# Reading a nanobody interface with a Fis-like protein

The target is a putative Fis-like DNA-binding protein from Moraxella.

Target sequence: MIDYTKTPDQPLSVYVEHAVQKFFENADTEHAGRLYEVFLHDLEQSLFAATLRHTNGNQSKTAELLGMNRGTLRTKLKFHGLI

Starting nanobody, numbered sequentially along the chain: QWQLVESGGGLVQAGGSLRLSCTASGFTVSSNQMAWYRQTAGNEREWVAFIYPKGYLIYAKSVKGRFTISRDNAKNTVYLQMNSLKPEDTAVYYCATRRSYWRIEEYKSYWGQGTPVTVSS

Folding the sequences together gives this model.
């Protein structure tokens, strides 16, 4: 059985391009109208969760690693239910 | 505990309509991405529709113009209005959400038990 879940390490852009292609193949883009916001939501939730895990919940360090204003990060963390 | 309970499934003639409901407990539907999936016998679950916290809606091509996902935040409930039903829409329909935890590497998907829909010709 071929295991299609194994991929070599690749730049993030390759994974994003594949996700966008899959979206266009399966989703009704005429009704979406919000592709940017949908992808941004999923990206933020995953990125913030993984970075917070790396910093053991240290919001200041997380903001530093992300290059984000601490207040902006806190607002987005609350929005995503991560704090 | 995060729980989802679907209802509203049944038998309907082709061309008919049905409204599915999914009531959540343990979390608020307005703060979470909510989804409807469906599964036919012998196949993997396929997504049907998503609603995002900010209200953005995404539909699968197969249900274009026929299905509408919505939510009632006061009732903590998500709906799938299914119109112009076809025999191909016959499936068990599941409500789902995903919980993100930073303390552990956990993308936890929560599913209801499913509500069967049969569309007869």

All structures and binding outcomes here come from computed models of the complex, and none is measured.

## CDR2 and CDR3 along the target helices

Problem: The P53Y variant and the starting design are predicted to bind about equally. True or false?

Solution: False; the variant is predicted to bind worse, so the start remains the running best. Binder P53, in CDR2, rests against target H41 and F79, and with tyrosine there the model finds no reliable pose. The compact, rigid proline may shape the loop to fit this spot.

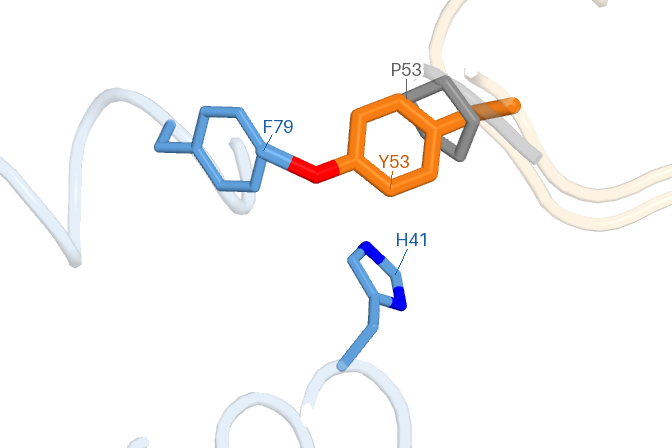
P53Y beside target H41 and F79, with the old side chain gray, the new one orange and target residues blue. In every panel, a dashed line is a polar contact in that particular model; only those that persist from model to model count as bonds in the text.

Problem: Could P53T, L57S and W102R together boost affinity for the target?

Solution: No, they are expected to reduce it. Binder L57 only grazes target H31, but W102 in CDR3 lies across target A49, L52, R53, N56 and G57. The variant cannot be placed with confidence. Losing either the proline or the broad tryptophan ring could explain the drop.

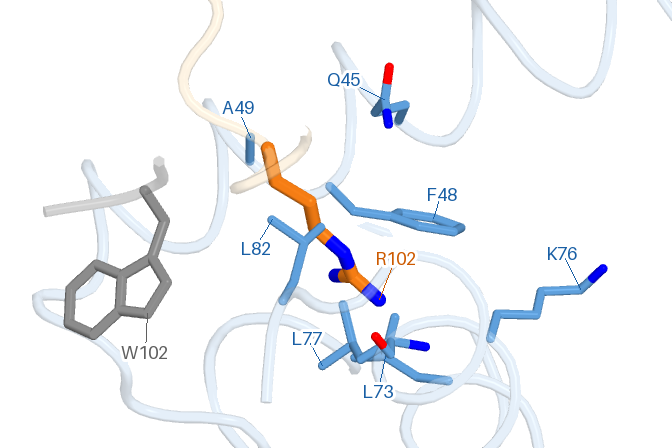
W102R, laid onto the earlier design's pose, with target residues including Q45, F48 and A49.

Problem: Rank Y52L, K54I and E106Q, made together, against the running best: which binds more strongly?

Solution: The running best is predicted to be stronger. Binder Y52 contacts target V38 and H41 and hydrogen-bonds to D42, while binder K54 leans on target F79 and binder E106 has no steady partner. The new pose is uncertain. Leucine cannot make tyrosine's hydrogen bond, which is one possible cause.

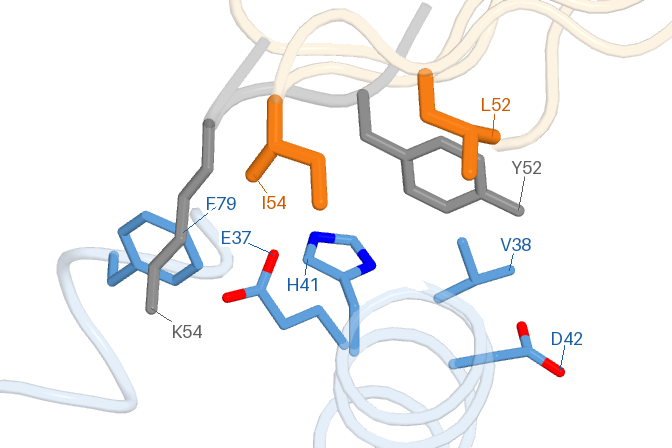
Y52L and K54I with target E37, V38, H41, D42 and F79.

Problem: A variant with Y52K, Y59L and W102T matches the running best in predicted binding. True or false?

Solution: False; its computed binding is weaker. Aromatic rings disappear from beside target V38, H31 and L52, respectively, and no dependable pose emerges. Lost packing is plausible, although the mutations cannot be judged separately.

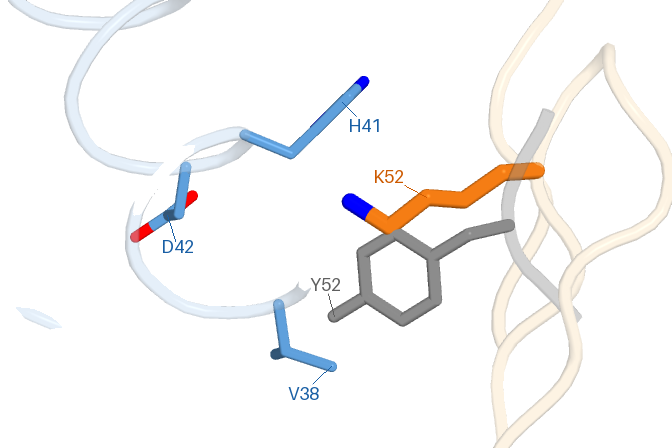
Y52K with target V38, H41 and D42.

Problem: Could Y52L, W102D and E105W strengthen binding?

Solution: No, the prediction is weaker binding. Binder W102 and E105 both lie against target R53 beforehand, and the variant's contacts are unresolved. A new tryptophan at 105 apparently cannot make up for the aromatics removed from binder positions 52 and 102.

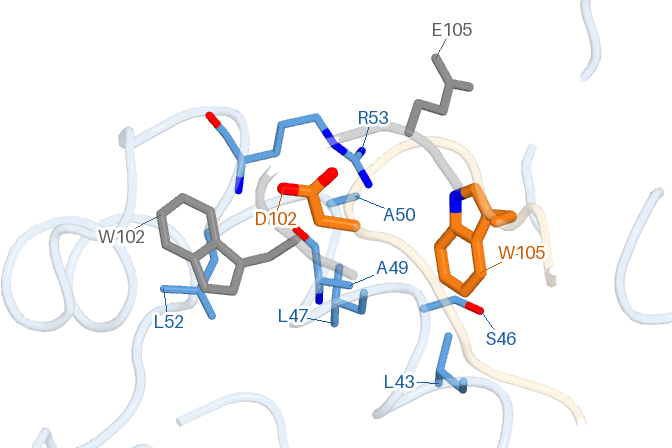
W102D and E105W, laid onto the earlier design's pose, with target residues including S46, A49, L52 and R53.

## CDR3 near target S46 and R53

Problem: Rank Y107F against the running best: which binds more strongly?

Solution: Neither; they look equivalent in the models, and the mutation is not kept. Binder Y107 brushes target S46, whereas phenylalanine settles against target Q45. The tyrosine hydroxyl seems to contribute little.

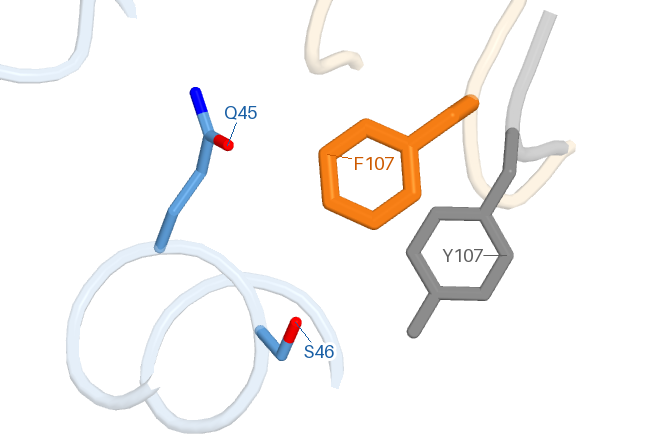
Y107F with target Q45 and S46.

Problem: Y101S, E105K and Y107D together leave predicted binding about level. True or false?

Solution: False; the variant is predicted to bind better and becomes the running best. Binder D107 trades tyrosine's faint touch on target S46 for a salt bridge with target R53. Binder S101 makes a backbone hydrogen bond to that arginine, which Y101 only skimmed. Meanwhile binder position 105 largely lets go of it, and W102 loses target A49. Pairing an acid with the arginine is an attractive explanation, but no mutation is tested alone.

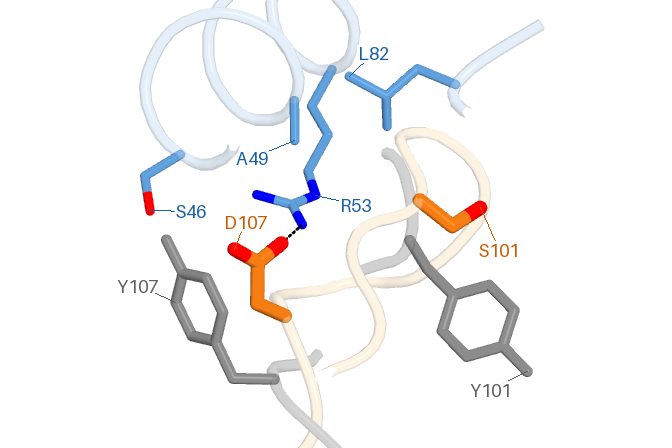
Y107D and Y101S with target S46, A49, R53 and L82.

## The loop tips and their flanks

Problem: Could Y52Q raise the binder's affinity?

Solution: No, predicted binding falls sharply. Binder Y52 lies against target V38, H41 and D42, hydrogen-bonding to the last, and the glutamine variant has no trustworthy pose. Glutamine can also form hydrogen bonds, so the ring's surface and reach probably matter.

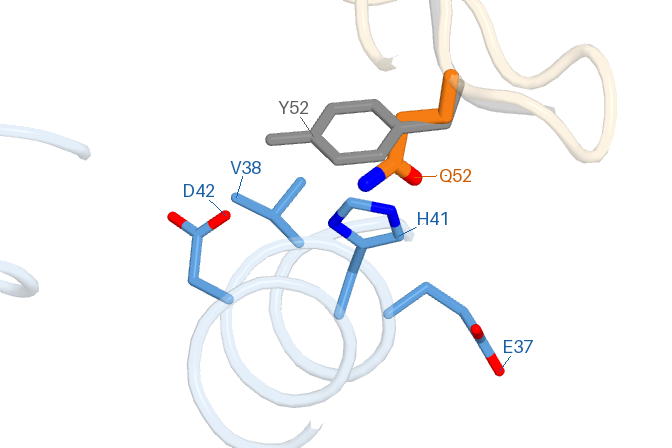
Y52Q with target E37, V38, H41 and D42.

Problem: Rank the P53N, K54M and W102Q variant against the running best: which is stronger?

Solution: The running best, by a wide predicted margin. The mutations alter CDR2 where it meets target H41 and F79, and CDR3 where it covers target L52, R53, N56 and G57. Without a reliable pose, the damage could lie in either loop or both.

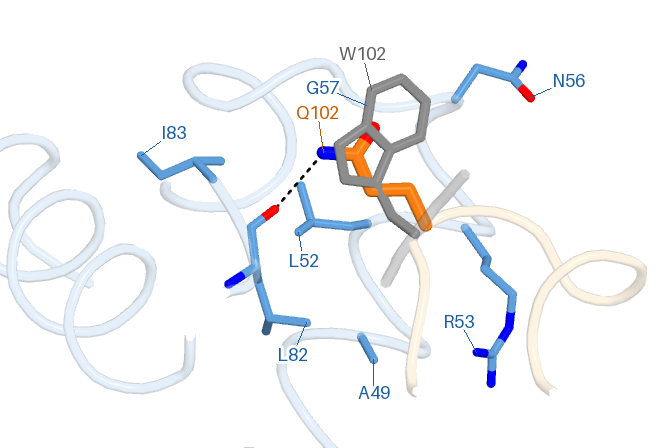
W102Q with target residues including L52, R53, N56 and G57.

Problem: With I58M, E106W and D107Q, modelled binding stays about the same. True or false?

Solution: False; it is predicted to weaken. Binder M58 keeps isoleucine's contacts with target F23 and V38 but not A32, and binder W106 finds no stable partner. Target R53 loses its salt bridge to binder D107 and its hydrogen bond to S101. Those losses may outweigh new hydrogen bonds from binder S100 and W102, though the mutations' effects are entangled.

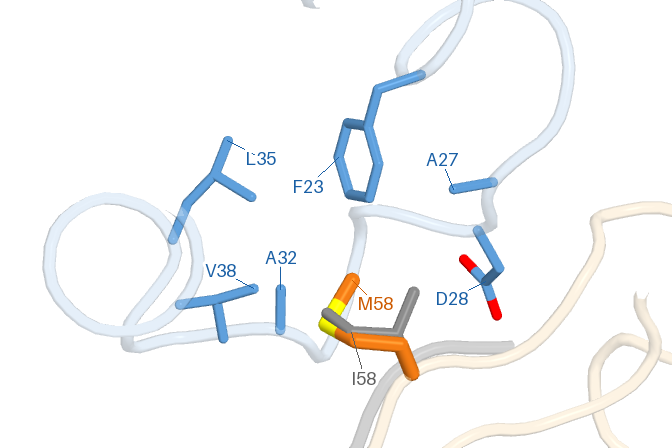
I58M with target residues including F23, A32 and V38.

Problem: Could L57K tighten binding?

Solution: No, computed binding stays level, and leucine is retained. Binder L57 only skims target H31 and A32, and lysine likewise just reaches H31. A position this peripheral seems able to accept a charge.

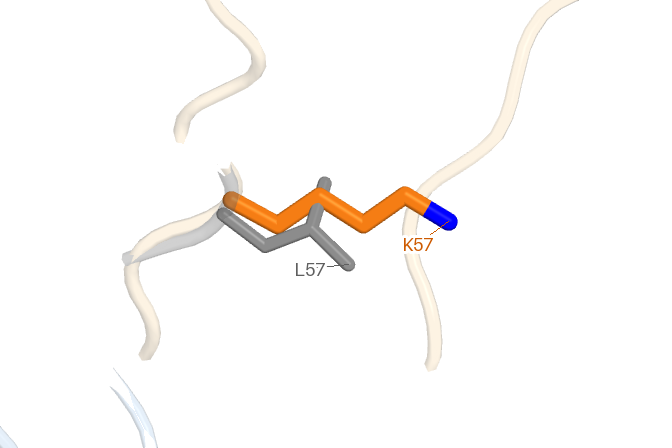
L57K, with no target residue close enough to be drawn.

Problem: Which binds more strongly, P53T or the running best?

Solution: The running best is predicted to be far stronger. Binder P53 sits against target H41, and threonine leaves the complex without a convincing pose. Here the position is tested alone. Since small threonine and bulky tyrosine both fare badly, proline's backbone constraint may matter more than size.

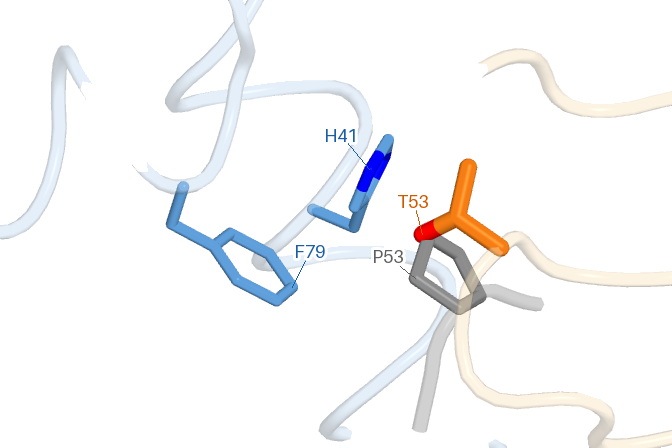
P53T with target H41 and F79.

Problem: The Y59K variant and the running best are expected to bind about equally. True or false?

Solution: True, the predictions are level, and the running best stands. Binder position 59 hydrogen-bonds to target D28 backbone to backbone, which needs no particular side chain. Lysine preserves that bond and adds contact with target H31, to no evident benefit.

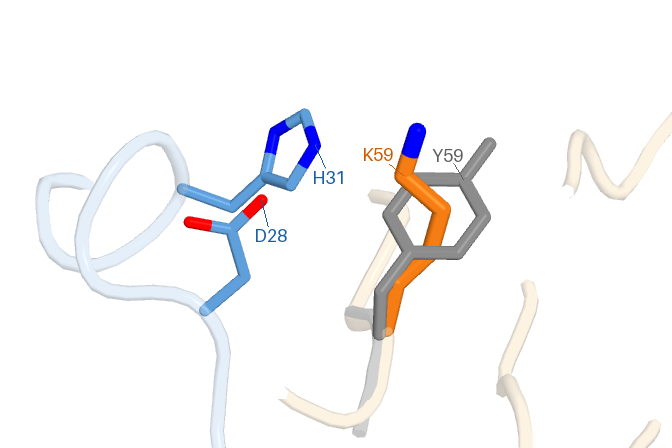
Y59K with target D28 and H31.

Problem: Could S101P improve affinity?

Solution: No, modelled binding is much weaker. Binder S101 makes a backbone hydrogen bond to target R53, and the proline variant cannot be positioned reliably. Proline lacks an amide hydrogen and restricts the backbone, so it may distort this part of CDR3.

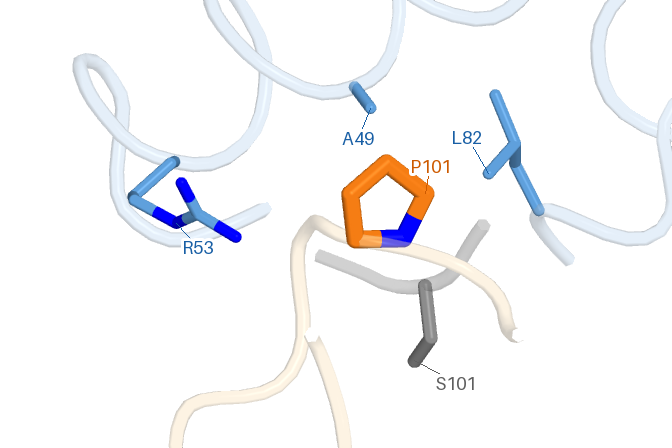
S101P with target A49, R53 and L82.

Problem: Rank R98L against the running best: which is stronger?

Solution: Neither; predicted binding is similar, and arginine stays. Both side chains at binder position 98 scarcely reach target Q45, which may explain the tolerance. Binder D107 gains a hydrogen bond to target S46 without shifting the outcome.

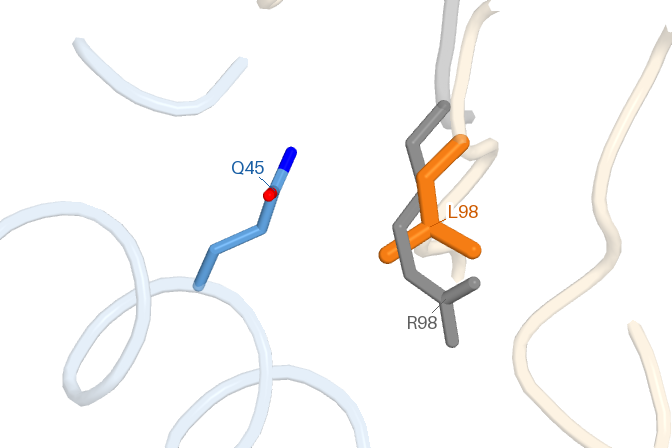
R98L with target Q45.

## The surface around target V38 and D42

Problem: Q33K leaves predicted binding about unchanged. True or false?

Solution: False; the variant is predicted to bind better and becomes the running best. Binder Q33, in CDR1, hardly meets target H41, whereas lysine forms a salt bridge with target D42. This mutation comes alone, so the gain belongs to it, probably through that charge pair.

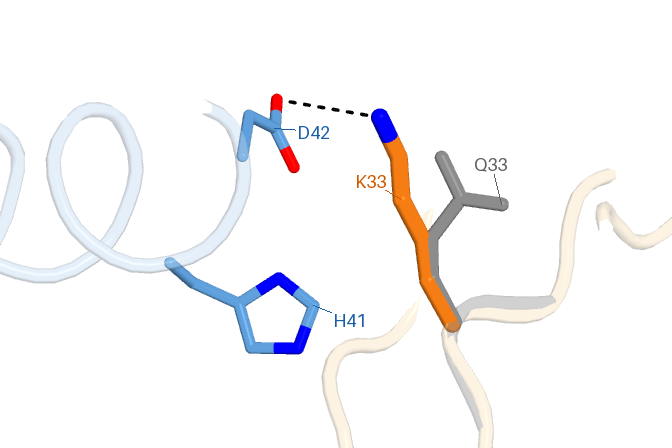
Q33K with target H41 and D42.

Problem: Could Y52P boost binding?

Solution: No, a large loss is predicted. Proline can supply neither the aromatic surface that binder Y52 presents to target V38 and H41 nor the hydroxyl it offers to D42. It may also bend CDR2, though there is no dependable pose to inspect.

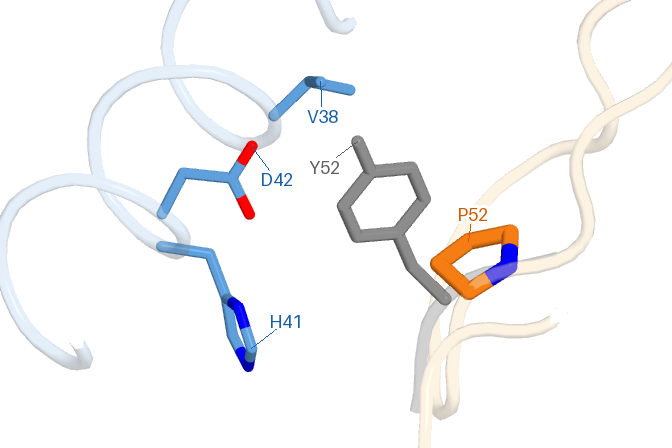
Y52P with target V38, H41 and D42.

Problem: Rank the I58V, S100V and I104L variant against the running best: which binds more strongly?

Solution: Neither; their computed binding is alike, so the mutations are not carried forward. Binder position 58 still meets target F23 and V38, position 100 still rests on target Q45, and position 104 keeps its backbone hydrogen bond to target R53. These modest changes of shape apparently preserve the fit.

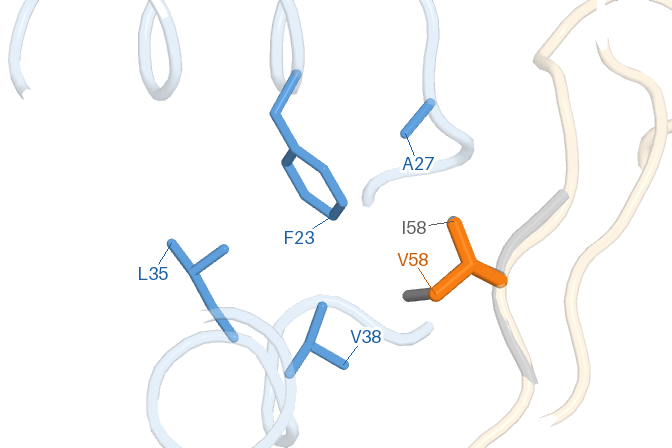
I58V with target F23, A27, L35 and V38.

Problem: The Y56I variant and the running best have about equal predicted affinity. True or false?

Solution: False; the variant is predicted to bind better and becomes the running best. Both residues at binder position 56 lie against target R34, E37 and V38, so the contacts do not explain the gain.

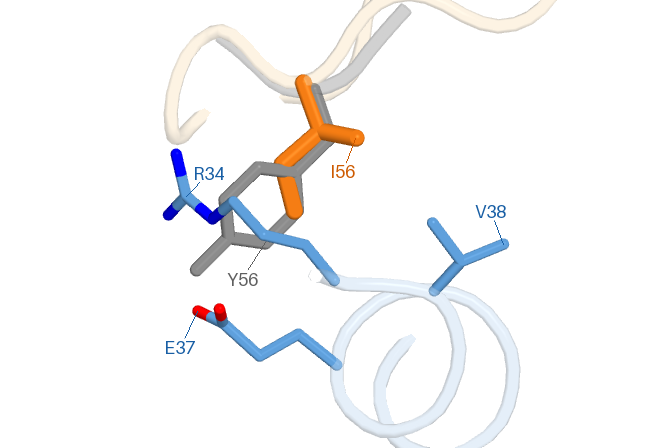
Y56I with target R34, E37 and V38.

## The whole interface

The best design overall carries Q33K, Y56I, Y101S, E105K and Y107D. It is predicted to bind far better than the start, with a confidently modelled interface.

Final sequence: QWQLVESGGGLVQAGGSLRLSCTASGFTVSSNKMAWYRQTAGNEREWVAFIYPKGILIYAKSVKGRFTISRDNAKNTVYLQMNSLKPEDTAVYYCATRRSSWRIKEDKSYWGQGTPVTVSS

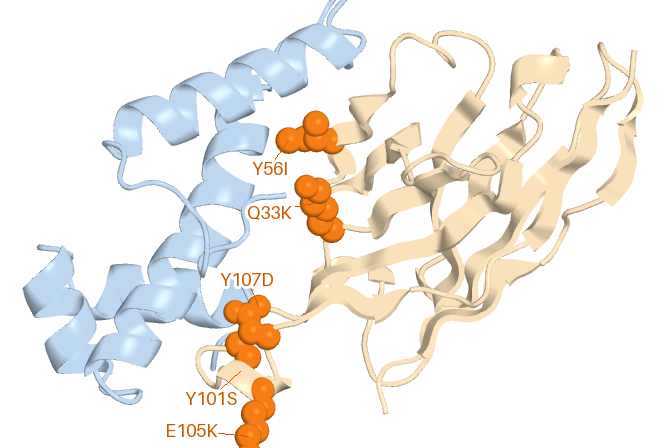
The final complex, with the target pale blue, the binder pale orange and side chains that differ from the start as orange spheres.

## What this target wants from a binder

In CDR2, the predictions favor tyrosine at 52 against target V38, H41 and D42, and proline at 53 against target H41 and F79. They prefer isoleucine to tyrosine at 56, and accept isoleucine or valine at 58 beside target F23 and V38.

They also favor complementary charges: binder K33 for target D42 and, on evidence from combined mutations, binder D107 for target R53. Binder W102 offers a broad ring to the patch around target L52 and R53 and looks worth keeping, although it is never changed alone. Framework residues W47, K61 and K64 engage the target from F24 to E30 through packing, backbone hydrogen bonds and salt bridges, but no variant tests them.

Binder positions 57, 59 and 98 tolerate the single mutations tried. The predictions argue against replacing binder Y52 or P53 and against putting proline at 101, and, less certainly, against giving up W102 or the acid at 107.